Reading a nanobody interface one substitution at a time

The target is the activator of photopigment and puc expression from Hyphomicrobiales, possibly a single domain of the full protein. The site is a mostly helical surface, approached by the three binding loops (CDR1, CDR2 and CDR3) of a 114-residue nanobody.

Target sequence: MYRLFYMSTARRDLEKAEVNRMLAAAALKNSLMGITGAIGYDGERFAQILEGDKNDVTGLMETIRADNRHSGIVIIAEKTVERRIYEGWGMKHMDSLIFDDFESAMADA

Starting nanobody: QVQLVESGGGLVQAEGSLRLSCLVSGDVFNLNLVGWYRQAPGKQREFVARIIGSSGIKYADSVRGRFTISKDNSKKTLYLQMGSLQPEDTAVYYCRLLDYDDYWGQGTQVTVSS

All structures here are computed, and every statement about binding comes from a prediction, not a measurement. Residues are numbered sequentially along each chain, without an antibody numbering scheme.

At the start, the binder's CDR1 rests against target K29, M33 and T63. CDR2 reaches target M33 and the stretch from N55 to E62, including a salt bridge from binder R50 to target D56. CDR3 touches target K29 and R69. Each design makes a substitution in the parent sequence, meaning the best sequence so far, and is compared with it.

With S55->G in CDR2, predicted affinity falls sharply. The binder's serine hydrogen-bonds to the backbone of target N55 and G59, while the glycine variant has no reliable docked structure. Losing the hydroxyl probably removes an anchor, and glycine may also loosen the loop.

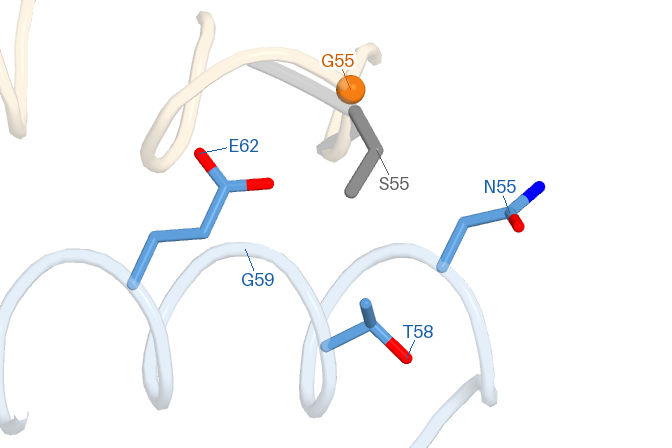
S55->G is shown with target N55, T58, G59 and E62, with the old side chain in gray, the new residue in orange and the target's residues in blue. Throughout, dashed lines are the polar contacts of just the one model drawn; the text follows the consensus of the predictions, so the two can differ.

L98->T in CDR3 leaves predicted affinity about level. Leucine lies against target K29. Threonine keeps that contact and adds target L32, which binder R96 now touches too. The extra contacts bring no clear benefit, so the parent sequence keeps leucine.

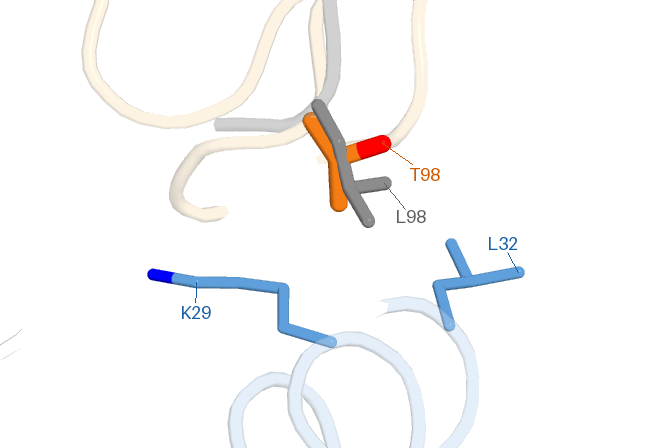
L98->T is shown with target K29 and L32.

Predicted affinity barely moves with S54->T in CDR2. Both residues hydrogen-bond to target E62 through backbone and side chain, and threonine also nestles against it. The shared hydroxyl and backbone seem to matter more than the added methyl group. Serine stays.

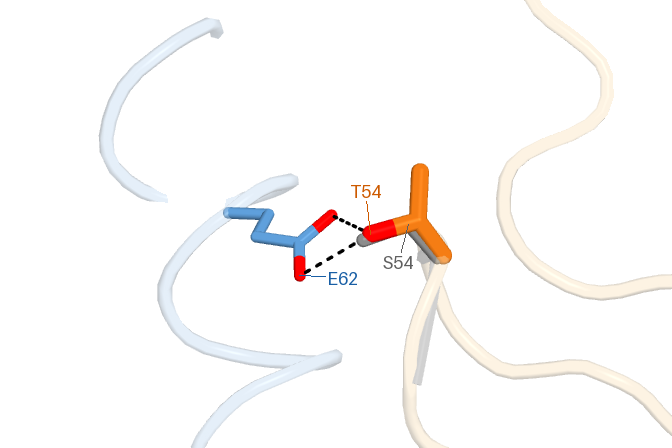
S54->T is shown with target E62.

N32->D in CDR1 brings a large fall in predicted affinity. The binder's asparagine sits against target T63, but the aspartate variant cannot be placed with confidence. The two side chains are nearly the same shape, so the likely cost is the new negative charge or the loss of the amide's hydrogen-bond donor.

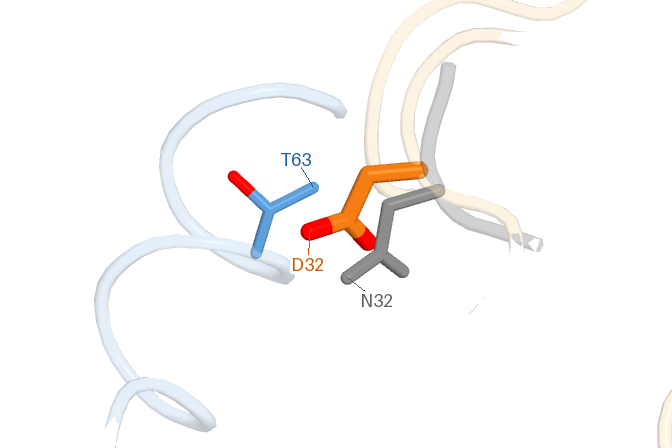
S55 is not the only position examined.

For S55->T, predicted affinity rises. Threonine retains the hydrogen bonds to the backbone of target N55 and G59 and adds packing against N55. Next door, binder G56 gains a backbone-to-backbone hydrogen bond with that same target residue. The methyl group plausibly steadies the loop while the hydroxyl goes on doing its job. T55 enters the parent sequence.

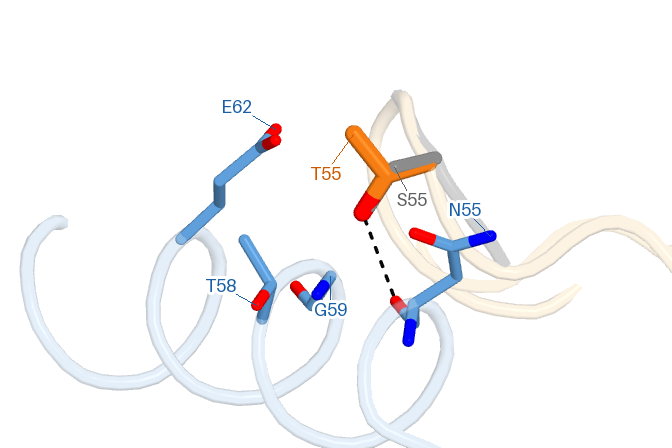
S55->T is shown with target N55, T58, G59 and E62.

T55->H makes predicted affinity fall steeply. Threonine's hydrogen bonds and packing give way to an uncertain complex. Histidine can form hydrogen bonds, but its ring is probably too large to do so this close to the target's backbone. Together with glycine, it suggests that the position needs a small side chain carrying a hydroxyl.

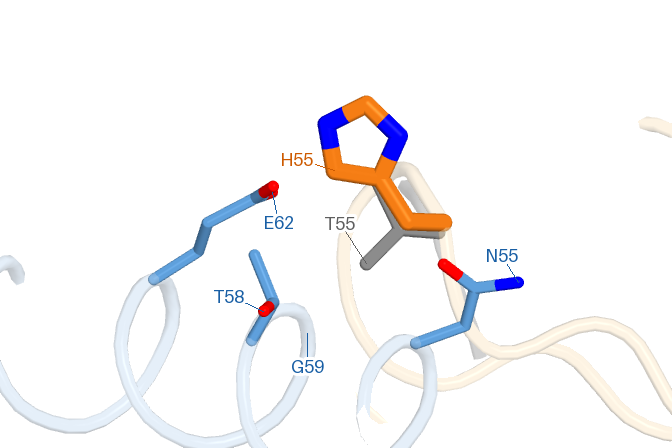
T55->H is shown with target N55, T58, G59 and E62.

At the neighboring CDR2 position, G56->P causes a large fall in predicted affinity. The glycine's backbone bonds to that of target N55, and with proline no dependable binding mode emerges. Proline restricts backbone angles and lacks an amide hydrogen, either of which could disturb such a pairing.

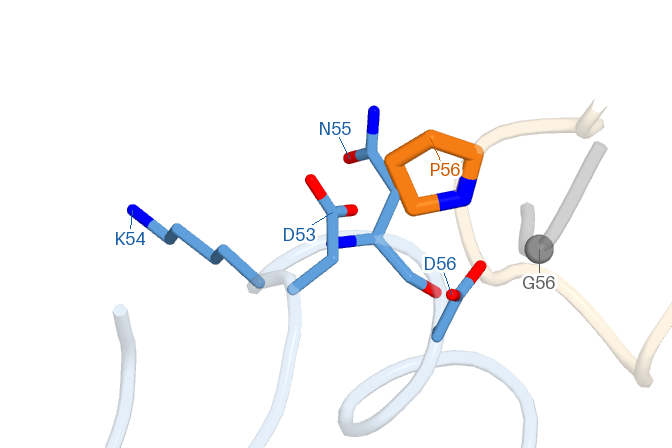
G56->P, laid onto the parent's pose, is shown with target D53, K54, N55 and D56.

Predicted affinity also falls far with G56->L. Leucine keeps the amide hydrogen, yet the model no longer settles on a complex that would preserve the bond to target N55. Proline's peculiar backbone therefore seems an incomplete explanation, and there may simply be no room for a side chain.

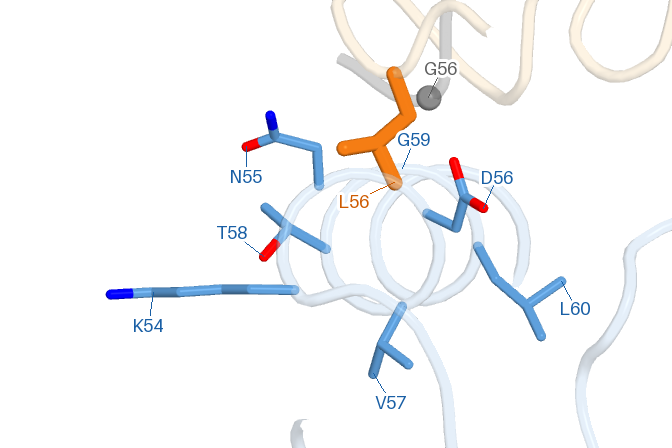
G56->L, laid onto the parent's pose, is shown with the target stretch from K54 to L60.

In CDR1, L33->K sends predicted affinity down sharply. The binder's leucine makes a hydrophobic contact with target M33, whereas the lysine variant has no trustworthy placement. Lysine would bring a charge to a greasy spot near the positive target K29, which is likely to be costly.

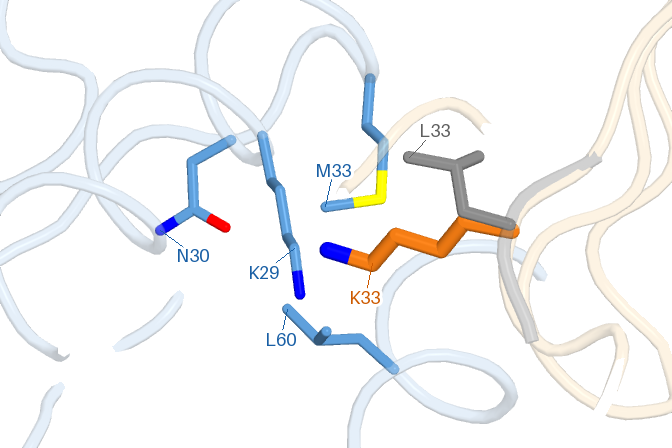
L33->K, laid onto the parent's pose, is shown with target K29, N30, M33 and L60.

G56->E produces a steep fall in predicted affinity. Where glycine pairs with the backbone of target N55, glutamate leaves the docking unresolved. The acidic target D53 and D56 nearby could repel it, but the uncharged substitutions fare poorly too, so crowding or backbone strain is the more general inference.

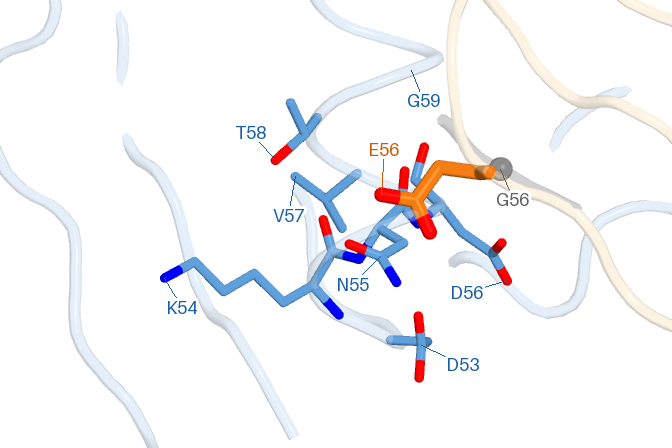
G56->E, laid onto the parent's pose, is shown with the target stretch from D53 to G59.

With I52->K in CDR2, predicted affinity falls a long way. Isoleucine is seated among target M33, D56, G59 and L60, and the lysine variant yields no convincing complex. Although D56 offers an opposite charge, the patch is largely nonpolar and probably needs a hydrophobic side chain to cover it.

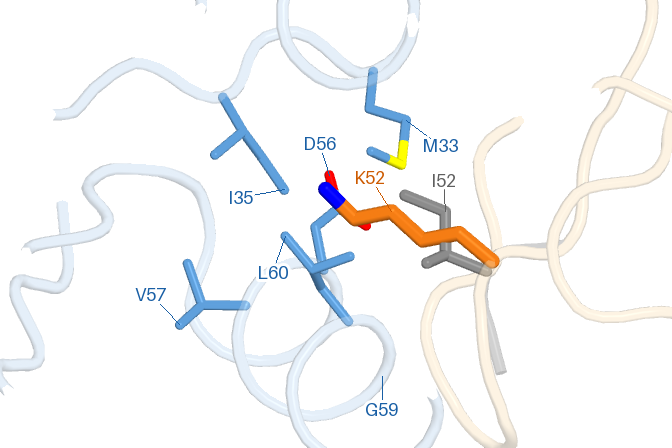
I52->K, laid onto the parent's pose, is shown with target M33, I35, D56, V57, G59 and L60.

N32->Q leaves predicted affinity essentially unchanged. Glutamine keeps asparagine's contact with target T63 and adds a hydrogen bond to target K29, to no evident advantage. Set beside aspartate, this suggests that a neutral amide matters here more than its length. The parent sequence retains asparagine.

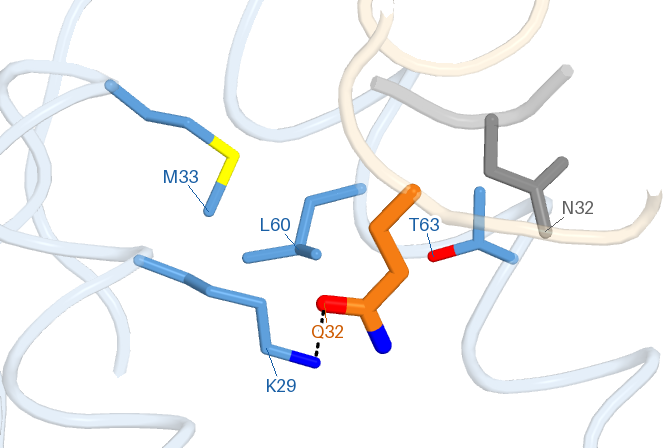
N32->Q is shown with target K29, M33, L60 and T63.

A large fall in predicted affinity follows G56->H. The glycine's close approach to target N55 is replaced by a pose too uncertain to interpret. A polar ring appears no easier to accommodate than the other side chains.

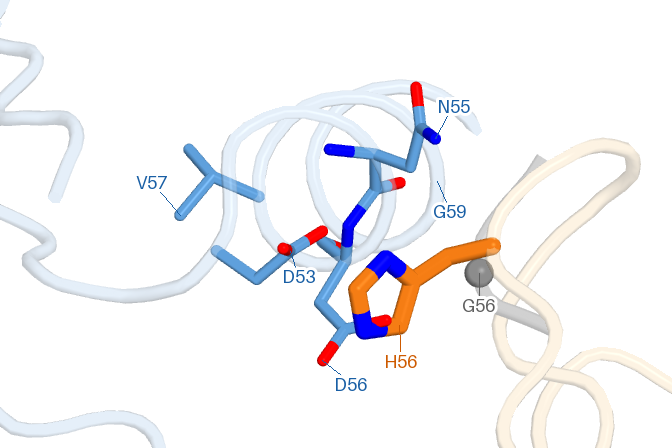
G56->H, laid onto the parent's pose, is shown with target D53, N55, D56, V57 and G59.

Under G56->N, predicted affinity falls heavily, and no reliable pose supports the backbone bond to target N55. Asparagine is fairly small and often stands in for glycine in turns. Its result strengthens the inference that this position needs glycine's lack of bulk, its backbone freedom, or both.

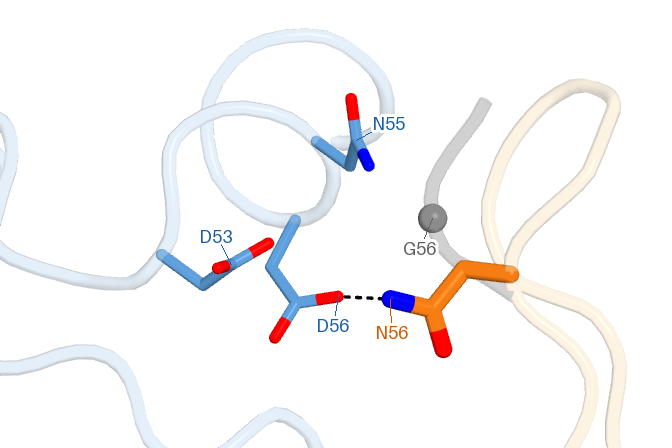
G56->N is shown with target D53, N55 and D56.

In CDR3, Y100->D gives a rise in predicted affinity. The parent's tyrosine lies against target M22 and R69 and hydrogen-bonds to R69. Aspartate gives up the packing and forms a salt bridge with that arginine, which sits in a target loop. Matching the charge seems to be worth more here than covering surface with a ring. D100 joins T55 in the parent sequence.

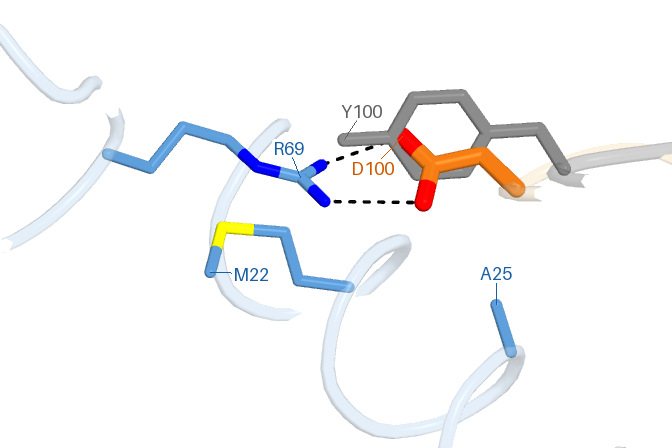
Y100->D is shown with target M22, A25 and R69.

Predicted affinity rises with L98->I. In the current parent, leucine touches target K29 and L32, while isoleucine touches L28 and K29. Other contacts shift as well. Binder N32 gains a hydrogen bond to target K29, and binder L33 reaches target L32. Binder R50 trades its hydrogen bond to the backbone of target M33 for packing on that residue, and binder I52 loses contact with target D56.

Threonine, also branched near the backbone, made no difference in an earlier parent, so isoleucine may help by combining that shape with a fully hydrophobic surface. The gain cannot be assigned to any single contact. I98 is carried forward.

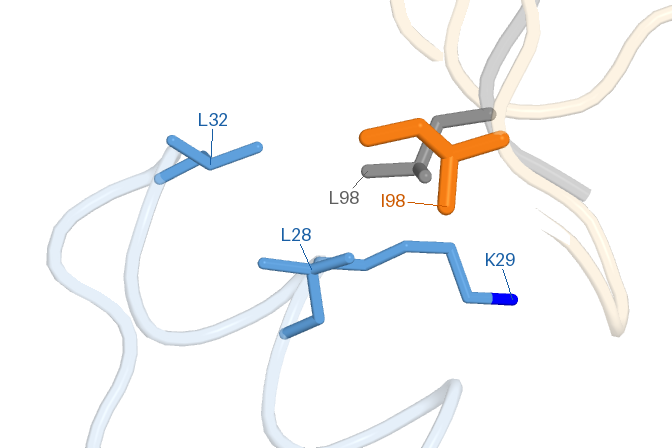
L98->I is shown with target L28, K29 and L32.

D102->F in CDR3 makes predicted affinity fall sharply. Aspartate touches target L28, and phenylalanine touches both L28 and L32. However, binder L33 loses target K29 and L32, and binder N32 loses its hydrogen bond to K29. Binder R50 regains its bond to the backbone of target M33, and binder I52 again meets target D56. The ring may displace CDR1, or the lost negative charge may matter on this basic surface, but the contacts alone do not explain so large a fall. Aspartate stays.

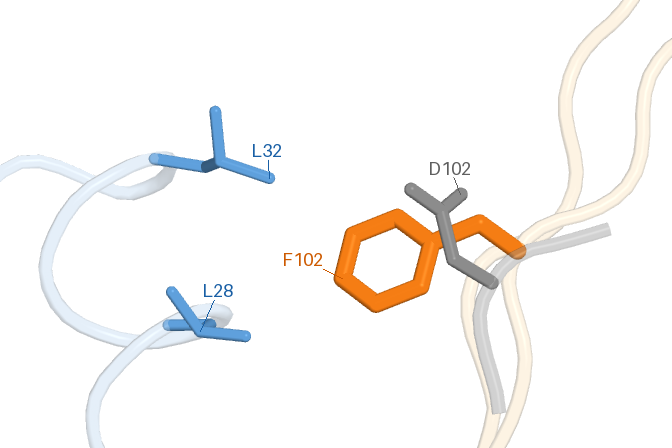
D102->F is shown with target L28 and L32.

The best design overall is S55->T/L98->I/Y100->D. Its predicted affinity is far above that of the start, and its interface is modelled with confidence.

Final nanobody: QVQLVESGGGLVQAEGSLRLSCLVSGDVFNLNLVGWYRQAPGKQREFVARIIGSTGIKYADSVRGRFTISKDNSKKTLYLQMGSLQPEDTAVYYCRLIDDDDYWGQGTQVTVSS

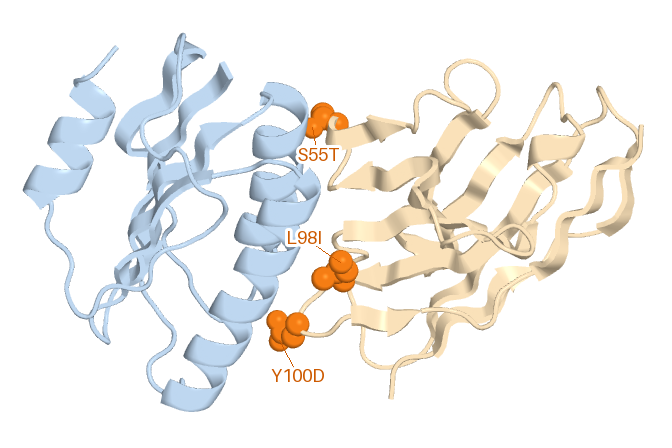
The whole final complex is shown with the target in pale blue, the binder in pale orange and the side chains that differ from the start as orange spheres.

Against this target, the predictions favor hydrophobic side chains over the nonpolar patches. Binder L33 covers target K29, L32 and M33, binder I52 meets target M33, L60 and T63, and binder I98 rests on target L28 and K29. They also favor a compact CDR2 close to the target's backbone, with a small hydroxyl side chain at binder 54 for target E62, threonine at 55 for target N55 and G59, and glycine at 56. Binder 32 suits a neutral amide beside target K29 and T63.

Charges are favored where they have a partner, most clearly binder D100 with target R69. Binder R50 pairs with target D56 and binder D101 with target R21, although neither is tested by substitution. The predictions argue against lysine at binder 33 or 52, aspartate at 32, glycine or histidine at 55, replacing the glycine at 56, and phenylalanine in place of D102.